# Binding the strand edge of a Cytophagales phosphoesterase

A lysine on this target's last strand offers a binder several things at once: a backbone to pair with, a hydrocarbon stem to lean on and a positive tip. The target is a phosphoesterase from Cytophagales, possibly just one domain, and the design is a 75-residue minibinder.

Target sequence: MKVGIISDTHNYLSKKTIKYLSECDEIWHAGDIGTIDILNRLEKISYTRAVYGNIDGDLLRREIKEYVVFKIKKIKVLMIHIAGRIESYNSKTRDLIKENKPDLLVCGHSHILKVSRDNKFNLLHINPGAAGNVGFHREKTIIRFDINNEKIQNMQVVKLDK

Starting binder: MENFNVRIIEVDRDPDGRLIVRFLLDNGQELTLEVREDDDGVETFVLNGEFSPKSSQFDIFAEVVKEFLELLERR

The two are predicted to dock like this:
């Protein structure tokens, strides 16, 4: 089962980004989507899981949640836009981690691509970077991978634009 | 053991123009990074293989990708 992880689109979703998400069985959007149109366009590609971020307005906040917890095969995922720093996290995120014991924590907000183990909480921390035009990031990125039971296969960083 | 070390043990360019980089970790595990550039200019950096979310190989994956992106910017 192939997953595409995207974040911080800020109302920008290019044809290139759509092309590289089109192979995915699911799309996970970690927040700061922009408008409902972006979410609708992603849903036309594949099954989309999304959380809202700090720039998302009332319409999006009514349609999606601040965080989601879900399981794909044997992998449990917590997705939340503002998680705080790896290992320390903010108090809400720490409570959710302790309650749910996820294998993956997926977040956004910083616009900084990061894939790293969190040995304190025994999880994989994933930030796909930003896919939009707004912010200080120099690269537009998404992450893709396959899930096979409890394993992750062929994790990818896709660099879209400069 | 004091430090985590990564050694580059192989750098190849296959006929498709992809850059294949193999790394050896201190624990004997190998990490293979594949770099592809498509006709539309999109670059894909692949950590080849199948790993538990708890695998140490993820720690170096993002750093190696960042290093290659920095090198490409200098051109």
């Amino acid at each position: 089962m192939k997953v595409g992880i995207i974040s911080d689109t800020h109302n920008y979703l290019s044809k290139k980004t759509i092309k590289y998400l089109s192979e995915c069985d699911e799309i996970w959007h970690a927040g700061d989507i922009g408008t409902i149109d972006i979410l609708n366009r992603l849903e036309k590609i594949s099954y989309t899981r999304a959380v809202y971020g700090n720039i998302d307005g009332d319409l999006l906040r009514r349609e999606i949640k601040e965080y989601v917890v879900f399981k794909i095969k044997k992998i449990k995922v917590l997705m939340i836009h503002i998680a705080g720093r790896i290992e320390s996290y903010n108090s809400k995120t720490r409570d959710l981690i302790k309650e749910n014991k996820p294998d993956l924590l997926v977040c956004g907000h910083s616009h900084i691509l990061k894939v790293s183990r969190d040995n304190k909480f025994n999880l994989l921390h994933i930030n796909p970077g930003a896919a939009g035009n707004v912010g200080f990031h120099r690269e537009k990125t998404i992450i893709r991978f396959d899930i096979n039971n409890e394993k992750i296969q062929n994790m990818q960083v896709v660099k879209l634009d400069k | 053991m004091e430090n985590f070390n990564v050694r580059i043990i192989e750098v190849d360019r296959d006929p498709d123009g992809r850059l294949i980089v193999r790394f050896l970790l201190d624990n004997g595990q190998e990490l293979t990074l594949e770099v592809r550039e498509d006709d539309d200019g999109v670059e894909t950096f692949v950590l080849n293989g199948e790993f538990s979310p708890k695998s140490s190989q993820f720690d170096i994956f993002a750093e190696v990708v960042k290093e290659f992106l920095e090198l490409l910017e200098r051109r």

Every structure and binding outcome here is a prediction from a modelled interface, not a measurement.

Residues numbered above 100 belong to the target, as do Lys16, Lys19 and Tyr20; all others named are the binder's. The binder's fourth strand pairs with the target from Met155 to that lysine, Lys159. A loop continues along the edge, and a helix lies across the neighboring strands.

Each variant is built on the best design so far, called the reference, and replaces it only if predicted to bind better.

## The paired strand and its loop

Problem. This variant has histidine in place of Gly49, whose backbone hydrogen-bonds to Asn154, and leucine in place of Glu50, which bonds to Asn148 and touches Lys151 and Gln153. Where does its predicted binding stand?

Solution. Far behind the reference. Leu50 still touches Lys151 and Gln153, but the hydrogen bonds at both positions disappear. Histidine may crowd the turn, and leucine has no polar group for Asn148.

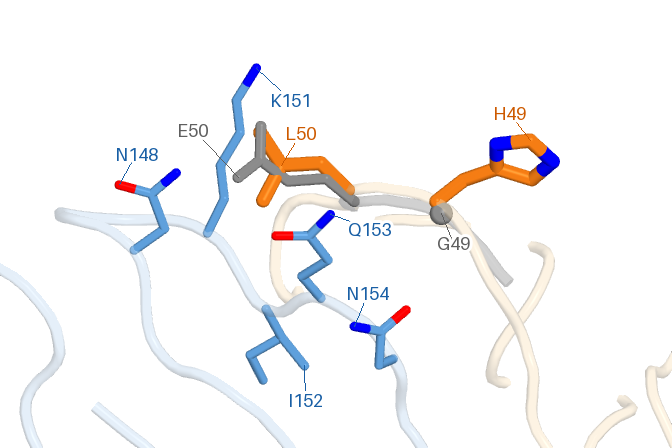
Histidine in place of Gly49 and leucine in place of Glu50 near Asn148 and Asn154, with old side chains gray, new ones orange and target residues blue. Here and below, any dashes link polar atoms that lie close in one sampled model; the text follows the consensus of the predictions, so the two can differ.

Problem. Take methionine in place of Phe51, whose backbone pairs with Ile152, and isoleucine in place of Ser55, which grazes Arg117. Is the target predicted to be held more firmly?

Solution. No, far less firmly. The model cannot place this binder reliably, so there are no new contacts to interpret.

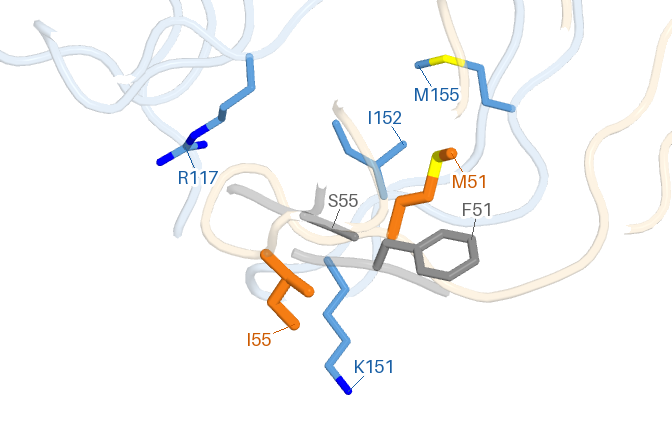
Methionine in place of Phe51 and isoleucine in place of Ser55, with Arg117, Ile152 and Met155.

Problem. Val46 rests against Asn154 and Gln156, while Leu72 has no lasting target contact. How is predicted binding affected by threonine in place of Val46 and aspartate in place of Leu72?

Solution. Positively, and this becomes the reference. Threonine keeps valine's branched shape and adds a hydrogen bond to Gln156, while Asp72 forms a salt bridge with Lys159. Either polar pairing could explain the gain.

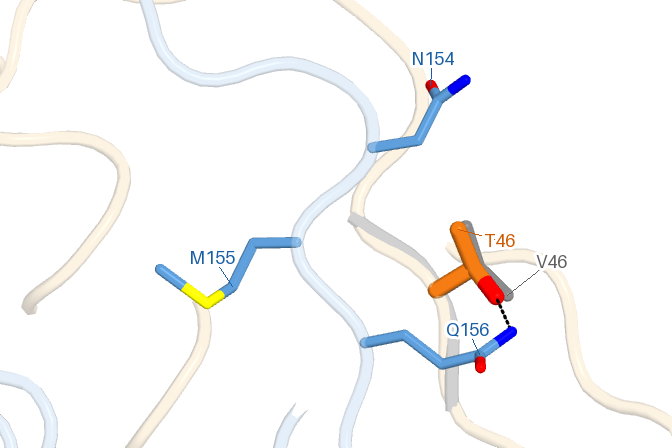
Threonine in place of Val46, beside Asn154, Met155 and Gln156.

Problem. Lys54 touches Arg117 and Asn122, with a backbone hydrogen bond to Arg117, and Leu69 touches Lys159. What is the likely impact on binding of arginine in place of Lys54 and phenylalanine in place of Leu69?

Solution. Positive, the model predicts, and both mutations carry forward. Arg54 forms a salt bridge with Asp103 and hydrogen-bonds to Asn122. Phe69 spans Leu113, Glu139, Thr141 and Lys159, plausibly burying more surface than leucine.

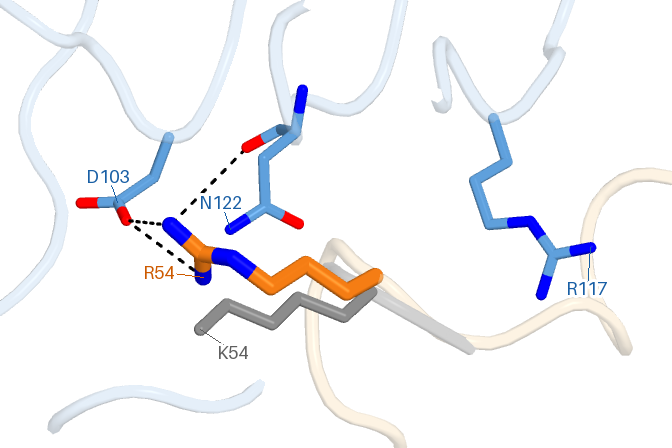
Arginine in place of Lys54, with Asp103, Arg117 and Asn122.

Problem. Consider lysine in place of Glu43, lysine in place of Leu47 and valine in place of Asn48. Glu43 meets Lys159 through backbone and salt bridge, Leu47's backbone pairs with Met155, and Asn48 brushes Asn154. What should happen to binding strength?

Solution. Probably nothing, by prediction. The salt bridge goes, but the backbone pairing survives and Val48 still brushes Asn154. At positions 43 and 47, the backbone seems to do the work.

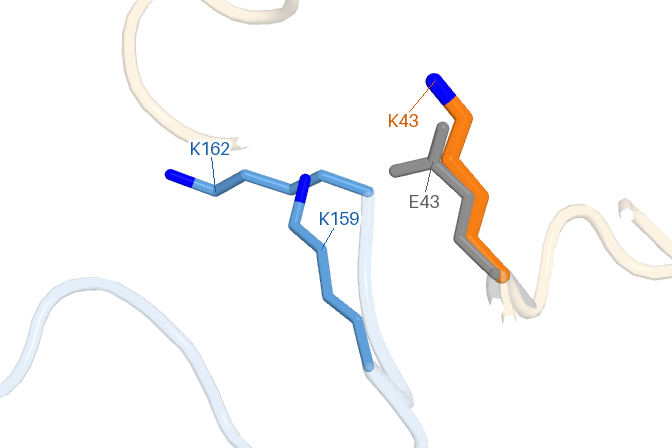
Lysine in place of Glu43, near Lys159 and Lys162.

## Where the helix meets the sheet

Problem. Phe45's backbone pairs with Val157, and Phe61 covers Met155, Gln156 and Val157. With glutamine in place of Phe45 and isoleucine in place of Phe61, would predicted binding be poorer?

Solution. Yes, much poorer. Gln45 keeps the pairing, but Ile61 loses touch with the target and the binder shifts. Isoleucine may be too short, though losing the ring at 45 could matter too.

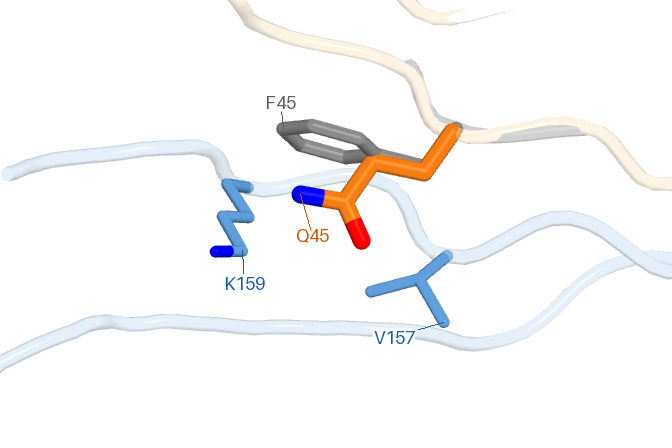
Glutamine in place of Phe45, beside Val157 and Lys159.

Problem. Now put histidine in place of Phe51, the backbone partner of Ile152, and proline in place of Phe61, which covers Met155 through Val157. How does this variant compare in predicted binding?

Solution. It falls far behind the reference. His51 stays paired, but Pro61 makes no lasting contact. Proline probably leaves the nonpolar patch bare and may distort the helix.

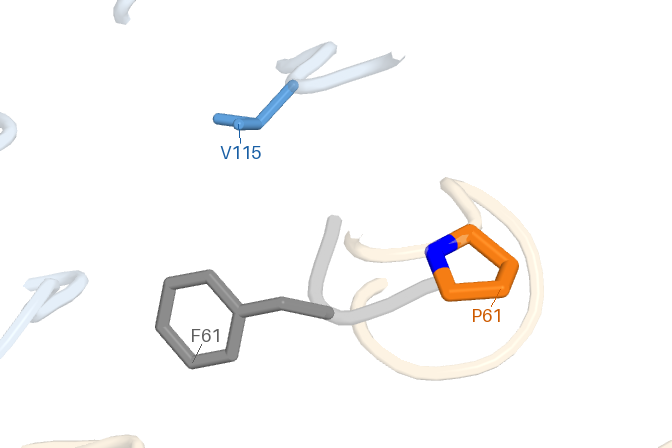
Proline in place of Phe61 near Val115, with the old binder laid onto the new pose.

Problem. Phe58 nestles among Val115, Leu124, Ile152 and Met155, and Phe69 spans Leu113, Glu139, Thr141 and Lys159. Is a firmer hold expected with isoleucine in place of each?

Solution. No, a much looser one is predicted. Ile58 picks up Arg117 but loses Ile152, and Ile69 only skims Leu113. Hydrophobicity without a ring's reach seems insufficient at one or both sites.

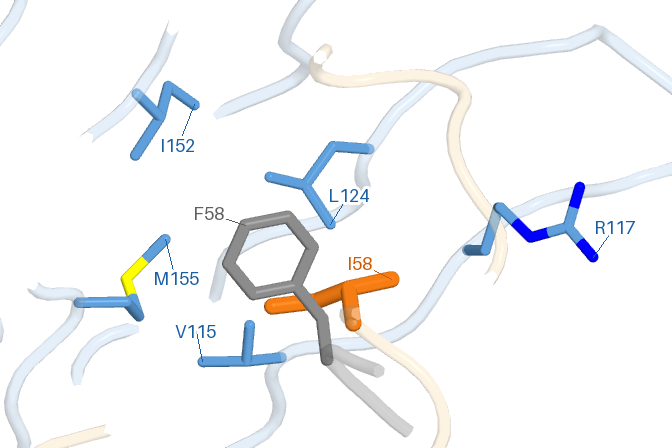
Isoleucine in place of Phe58, among Val115, Arg117, Leu124, Ile152 and Met155.

Problem. Try serine in place of Gly49, leucine in place of Phe51 and methionine in place of Phe61. The first two bond through their backbones to Asn154 and Ile152, and Phe61 covers Met155 through Val157. How is predicted binding affected?

Solution. Negatively. The backbone bonds hold, while Met61 touches Val115 and Met155 but leaves Gln156 and Val157. Its flexible chain may only partly replace the ring, although the loop mutations could also contribute.

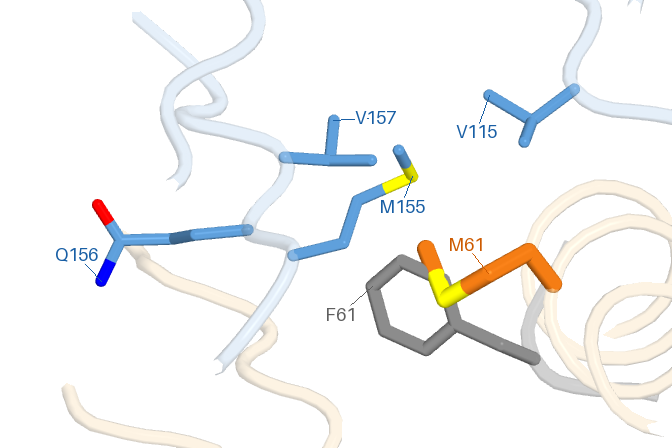
Methionine in place of Phe61, with Val115, Met155, Gln156 and Val157.

Problem. This variant has tyrosine in place of Leu47, leucine in place of Arg54 and glutamate in place of Asp72. The old residues engage, respectively, Met155's backbone, Asp103 and Asn122, and Lys159. What impact on binding is predicted?

Solution. A strongly negative one. Tyr47 and Glu72 preserve their pairings, but Leu54 merely grazes Arg117, and hydrogen bonds from Gly49 and Glu50 are lost. A loosened loop is a plausible cause.

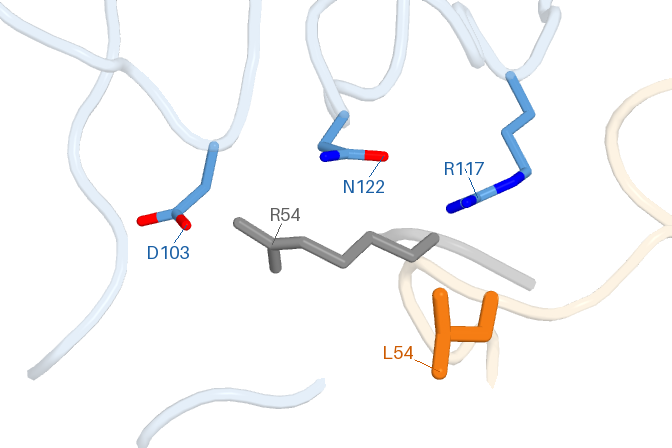
Leucine in place of Arg54, with Asp103, Arg117 and Asn122.

Problem. Leu47 pairs with Met155, and Phe61 lies over Met155 through Val157. What would you expect valine in place of Leu47 and isoleucine in place of Phe61 to do to binding?

Solution. Weaken it greatly, the model predicts. Val47 remains paired, while Ile61 again fails to reach the target. The recurrence with a different accompanying mutation points toward position 61.

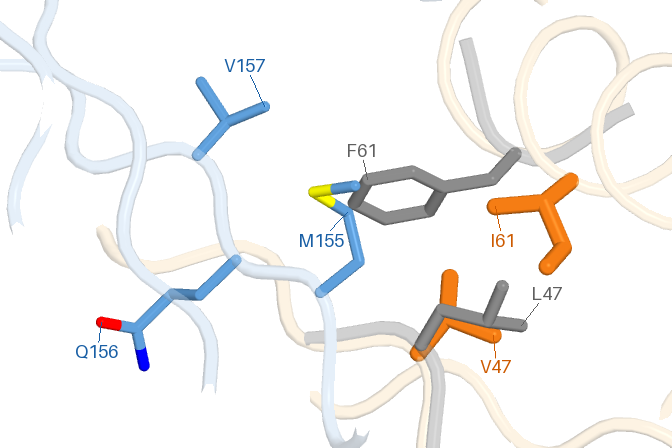
Isoleucine in place of Phe61 and valine in place of Leu47, beside Met155, Gln156 and Val157.

Problem. Take tyrosine in place of Phe45, leucine in place of Ala62 and arginine in place of Glu73. Phe45 pairs with Val157, Ala62 touches Val115, and Glu73 forms a salt bridge with Arg138 while sitting near Glu139. Would predicted binding be poorer?

Solution. No, it would be better, and this is the new reference. Tyr45 keeps the pairing, Leu62 covers Leu113, Lys114 and Val115, and Arg73 switches the salt bridge to Glu139, now with Arg138 as its like-charged neighbor. Leucine's wider coverage is a plausible reason, but no variant isolates it.

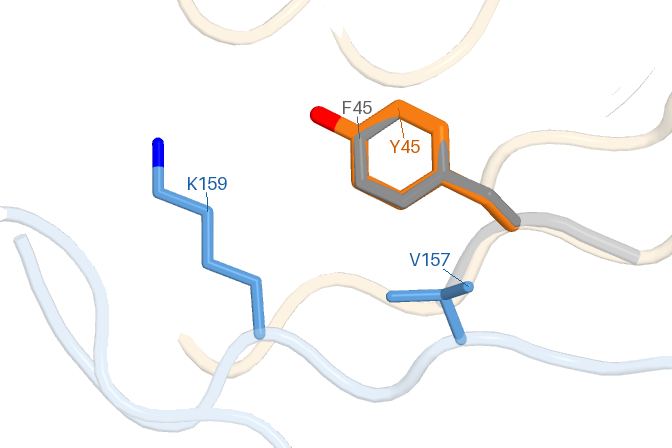
Tyrosine in place of Phe45, beside Val157 and Lys159.

Problem. Val65 touches Val157, and Lys66 lies against Leu113, hydrogen-bonding to its backbone. Where does predicted binding stand with tryptophan in place of Val65 and methionine in place of Lys66?

Solution. Behind the reference. Trp65 spreads over Val115 and Met155 through Val157, while Met66 moves to Lys114 and Val115, giving up the hydrogen bond. That loss, or crowding by tryptophan, may outweigh the added contact.

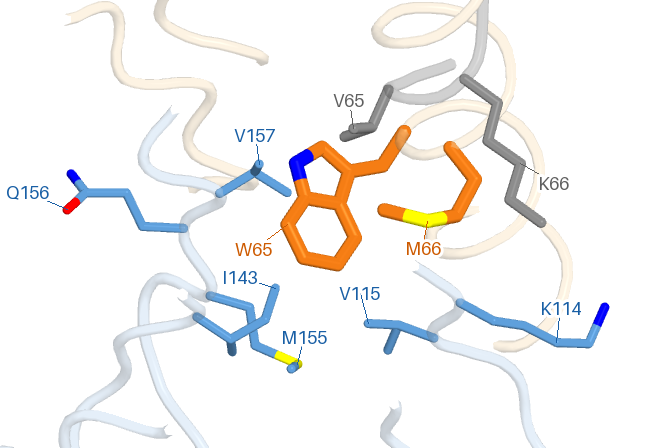
Tryptophan in place of Val65 and methionine in place of Lys66 near Lys114, Val115 and Val157, with the old binder laid onto the new pose.

## The loop and the polar rim

Problem. Ser52 brushes Lys151, and Arg54 bonds to Asp103 and Asn122. Does tyrosine in place of each give a firmer predicted hold?

Solution. No, about as firm. Tyr52 lies against Glu150 and Lys151. Tyr54 touches Arg117 and Asn122, with a backbone hydrogen bond to Arg117. These contacts may offset the lost salt bridge with Asp103.

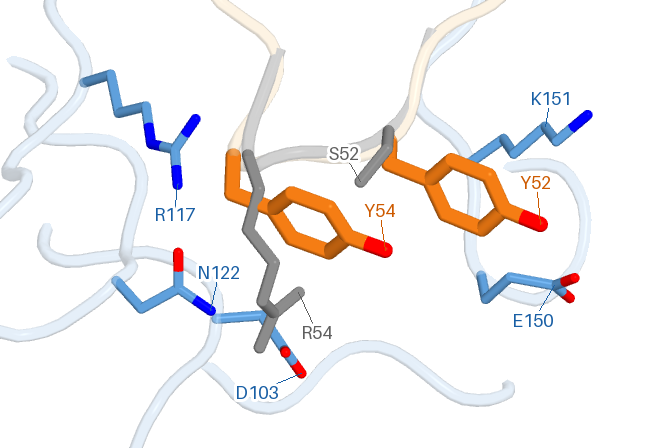
Tyrosine in place of both Ser52 and Arg54, with Asp103, Arg117, Asn122, Glu150 and Lys151.

Problem. Glu2 has no lasting target contact, and Asp72 forms a salt bridge with Lys159. How is predicted binding affected by asparagine in place of Glu2 and glutamine in place of Asp72?

Solution. It isn't, really. Asn2 stays clear of the target and Gln72 hydrogen-bonds to Lys159, so a neutral polar partner appears sufficient.

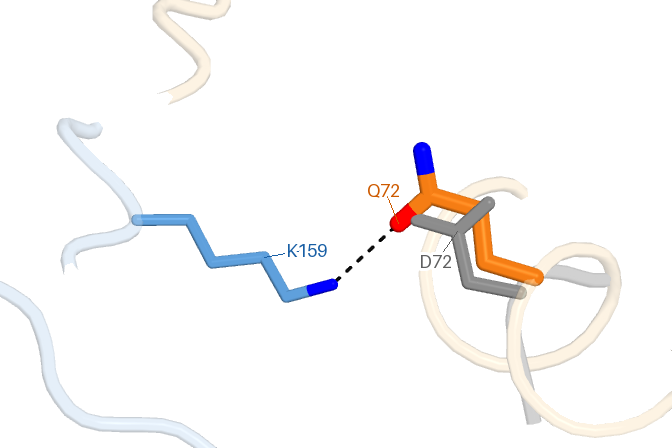
Glutamine in place of Asp72, beside Lys159.

Problem. Consider proline in place of Phe51, lysine in place of Arg54 and glutamate in place of Asp72. The old residues engage, respectively, Ile152's backbone, Asp103 and Asn122, and Lys159. What is the likely impact on binding?

Solution. Negative, by prediction. Lys54 and Glu72 keep the salt bridges, but Pro51 no longer pairs with Ile152, and nearby loop hydrogen bonds disappear. Proline's missing backbone NH is a likely contributor.

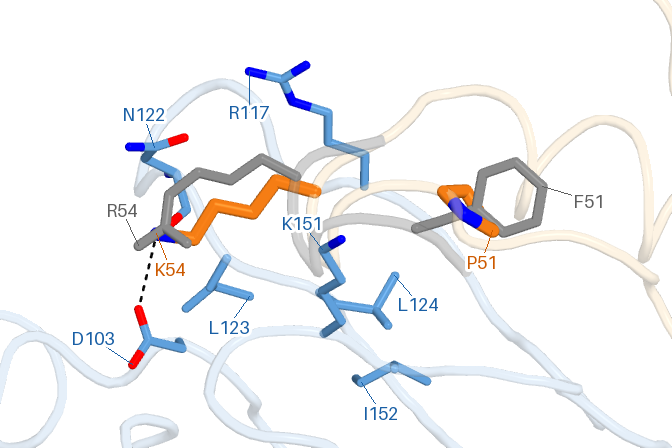
Lysine in place of Arg54 and proline in place of Phe51, with Asp103, Arg117, Asn122 and Ile152.

Problem. Try glutamate in place of Arg7, lysine in place of Glu43 and glutamate in place of Ser56. Arg7 has no lasting target contact, Glu43 meets Lys159 through backbone and salt bridge, and Ser56 grazes Arg117. What should this do to binding?

Solution. Probably nothing, the model says. Glu7 stays clear, Lys43 keeps only the backbone pairing, and Glu56 gains a salt bridge with Arg117. Such charge pairs may count for little if water competes for them.

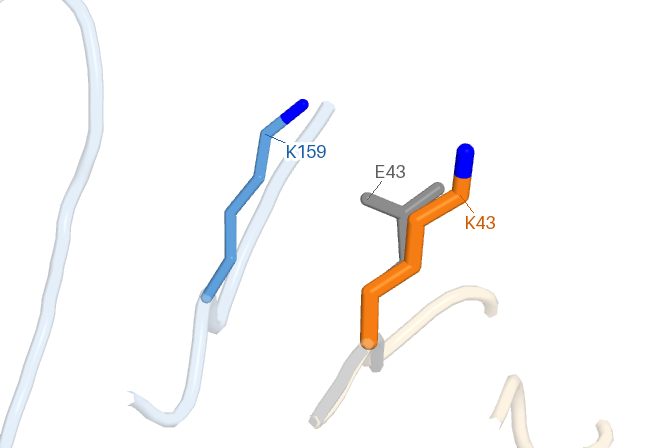
Lysine in place of Glu43, beside Lys159.

Problem. Ser52 and Ser56 lightly touch Lys151 and Arg117, respectively. With threonine in place of Ser52 and glutamate in place of Ser56, would predicted binding be poorer?

Solution. No, about the same. Thr52 settles against Lys151, but this time Glu56 only skims Arg117, suggesting that its salt bridge is unreliable.

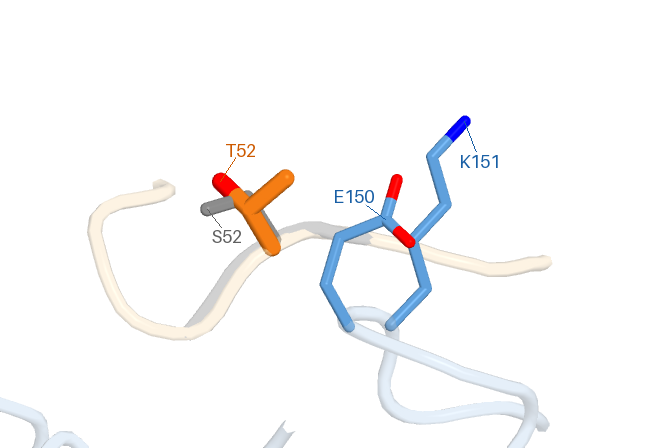
Threonine in place of Ser52, beside Glu150 and Lys151.

Problem. Tyr45 and Phe51 pair through their backbones with Val157 and Ile152. Where does predicted binding stand with glutamate in place of Tyr45 and methionine in place of Phe51?

Solution. Far behind the reference. Both pairings persist, though Glu50, Pro53 and Arg54 lose contacts. The mutated residues' own contacts do not explain the drop; the rings may support the binder's shape.

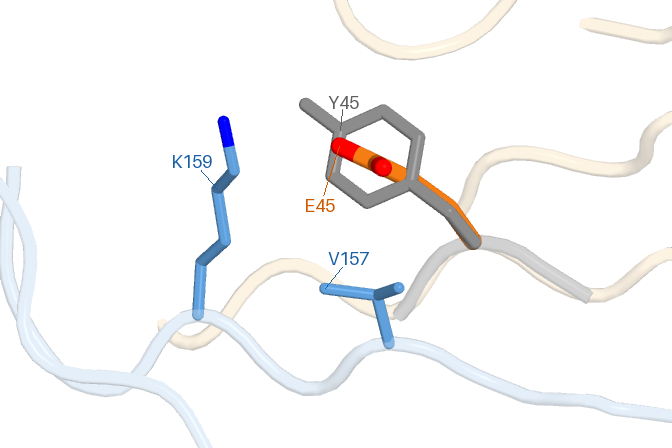
Glutamate in place of Tyr45, beside Val157 and Lys159.

## What this target wants

The best design carries Tyr45, Thr46, Arg54, Leu62, Phe69, Asp72 and Arg73. Its interface is modelled with confidence, and it is predicted to bind far better than the start.

Final binder: MENFNVRIIEVDRDPDGRLIVRFLLDNGQELTLEVREDDDGVETYTLNGEFSPRSSQFDIFLEVVKEFFELDRRR

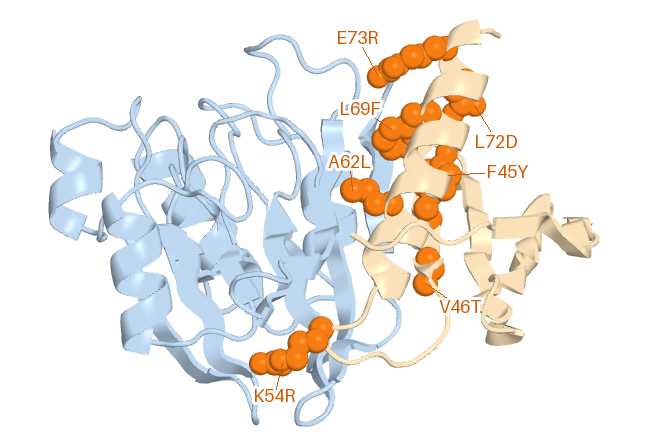
The final complex, with the target pale blue, the binder pale orange and side chains that differ from the start as orange spheres.

The predictions favor unbroken backbone pairing from binder positions 43, 45, 47, 49 and 51 to the target's edge between Ile152 and Lys159. They favor aromatic rings at 45 and 51, and the original glycine and glutamate at 49 and 50.

On the helix, they favor broad nonpolar side chains: Phe58 among Val115, Leu124, Ile152 and Met155, Phe61 over Met155 and Val157, Leu62 along Leu113 to Val115, and Phe69 between Leu113 and Lys159. Because these positions change alongside others, their individual shares remain uncertain.

The rim looks more tolerant. Threonine at 46 suits Gln156, aspartate or glutamine at 72 suits Lys159, and position 54 accepts arginine or, alongside Tyr52, tyrosine. Changes at 43, 52 and 56 make little predicted difference.

The predictions argue against proline at 51 or 61, trading the aromatic rings for smaller or polar side chains, and combining tryptophan at 65 with methionine at 66.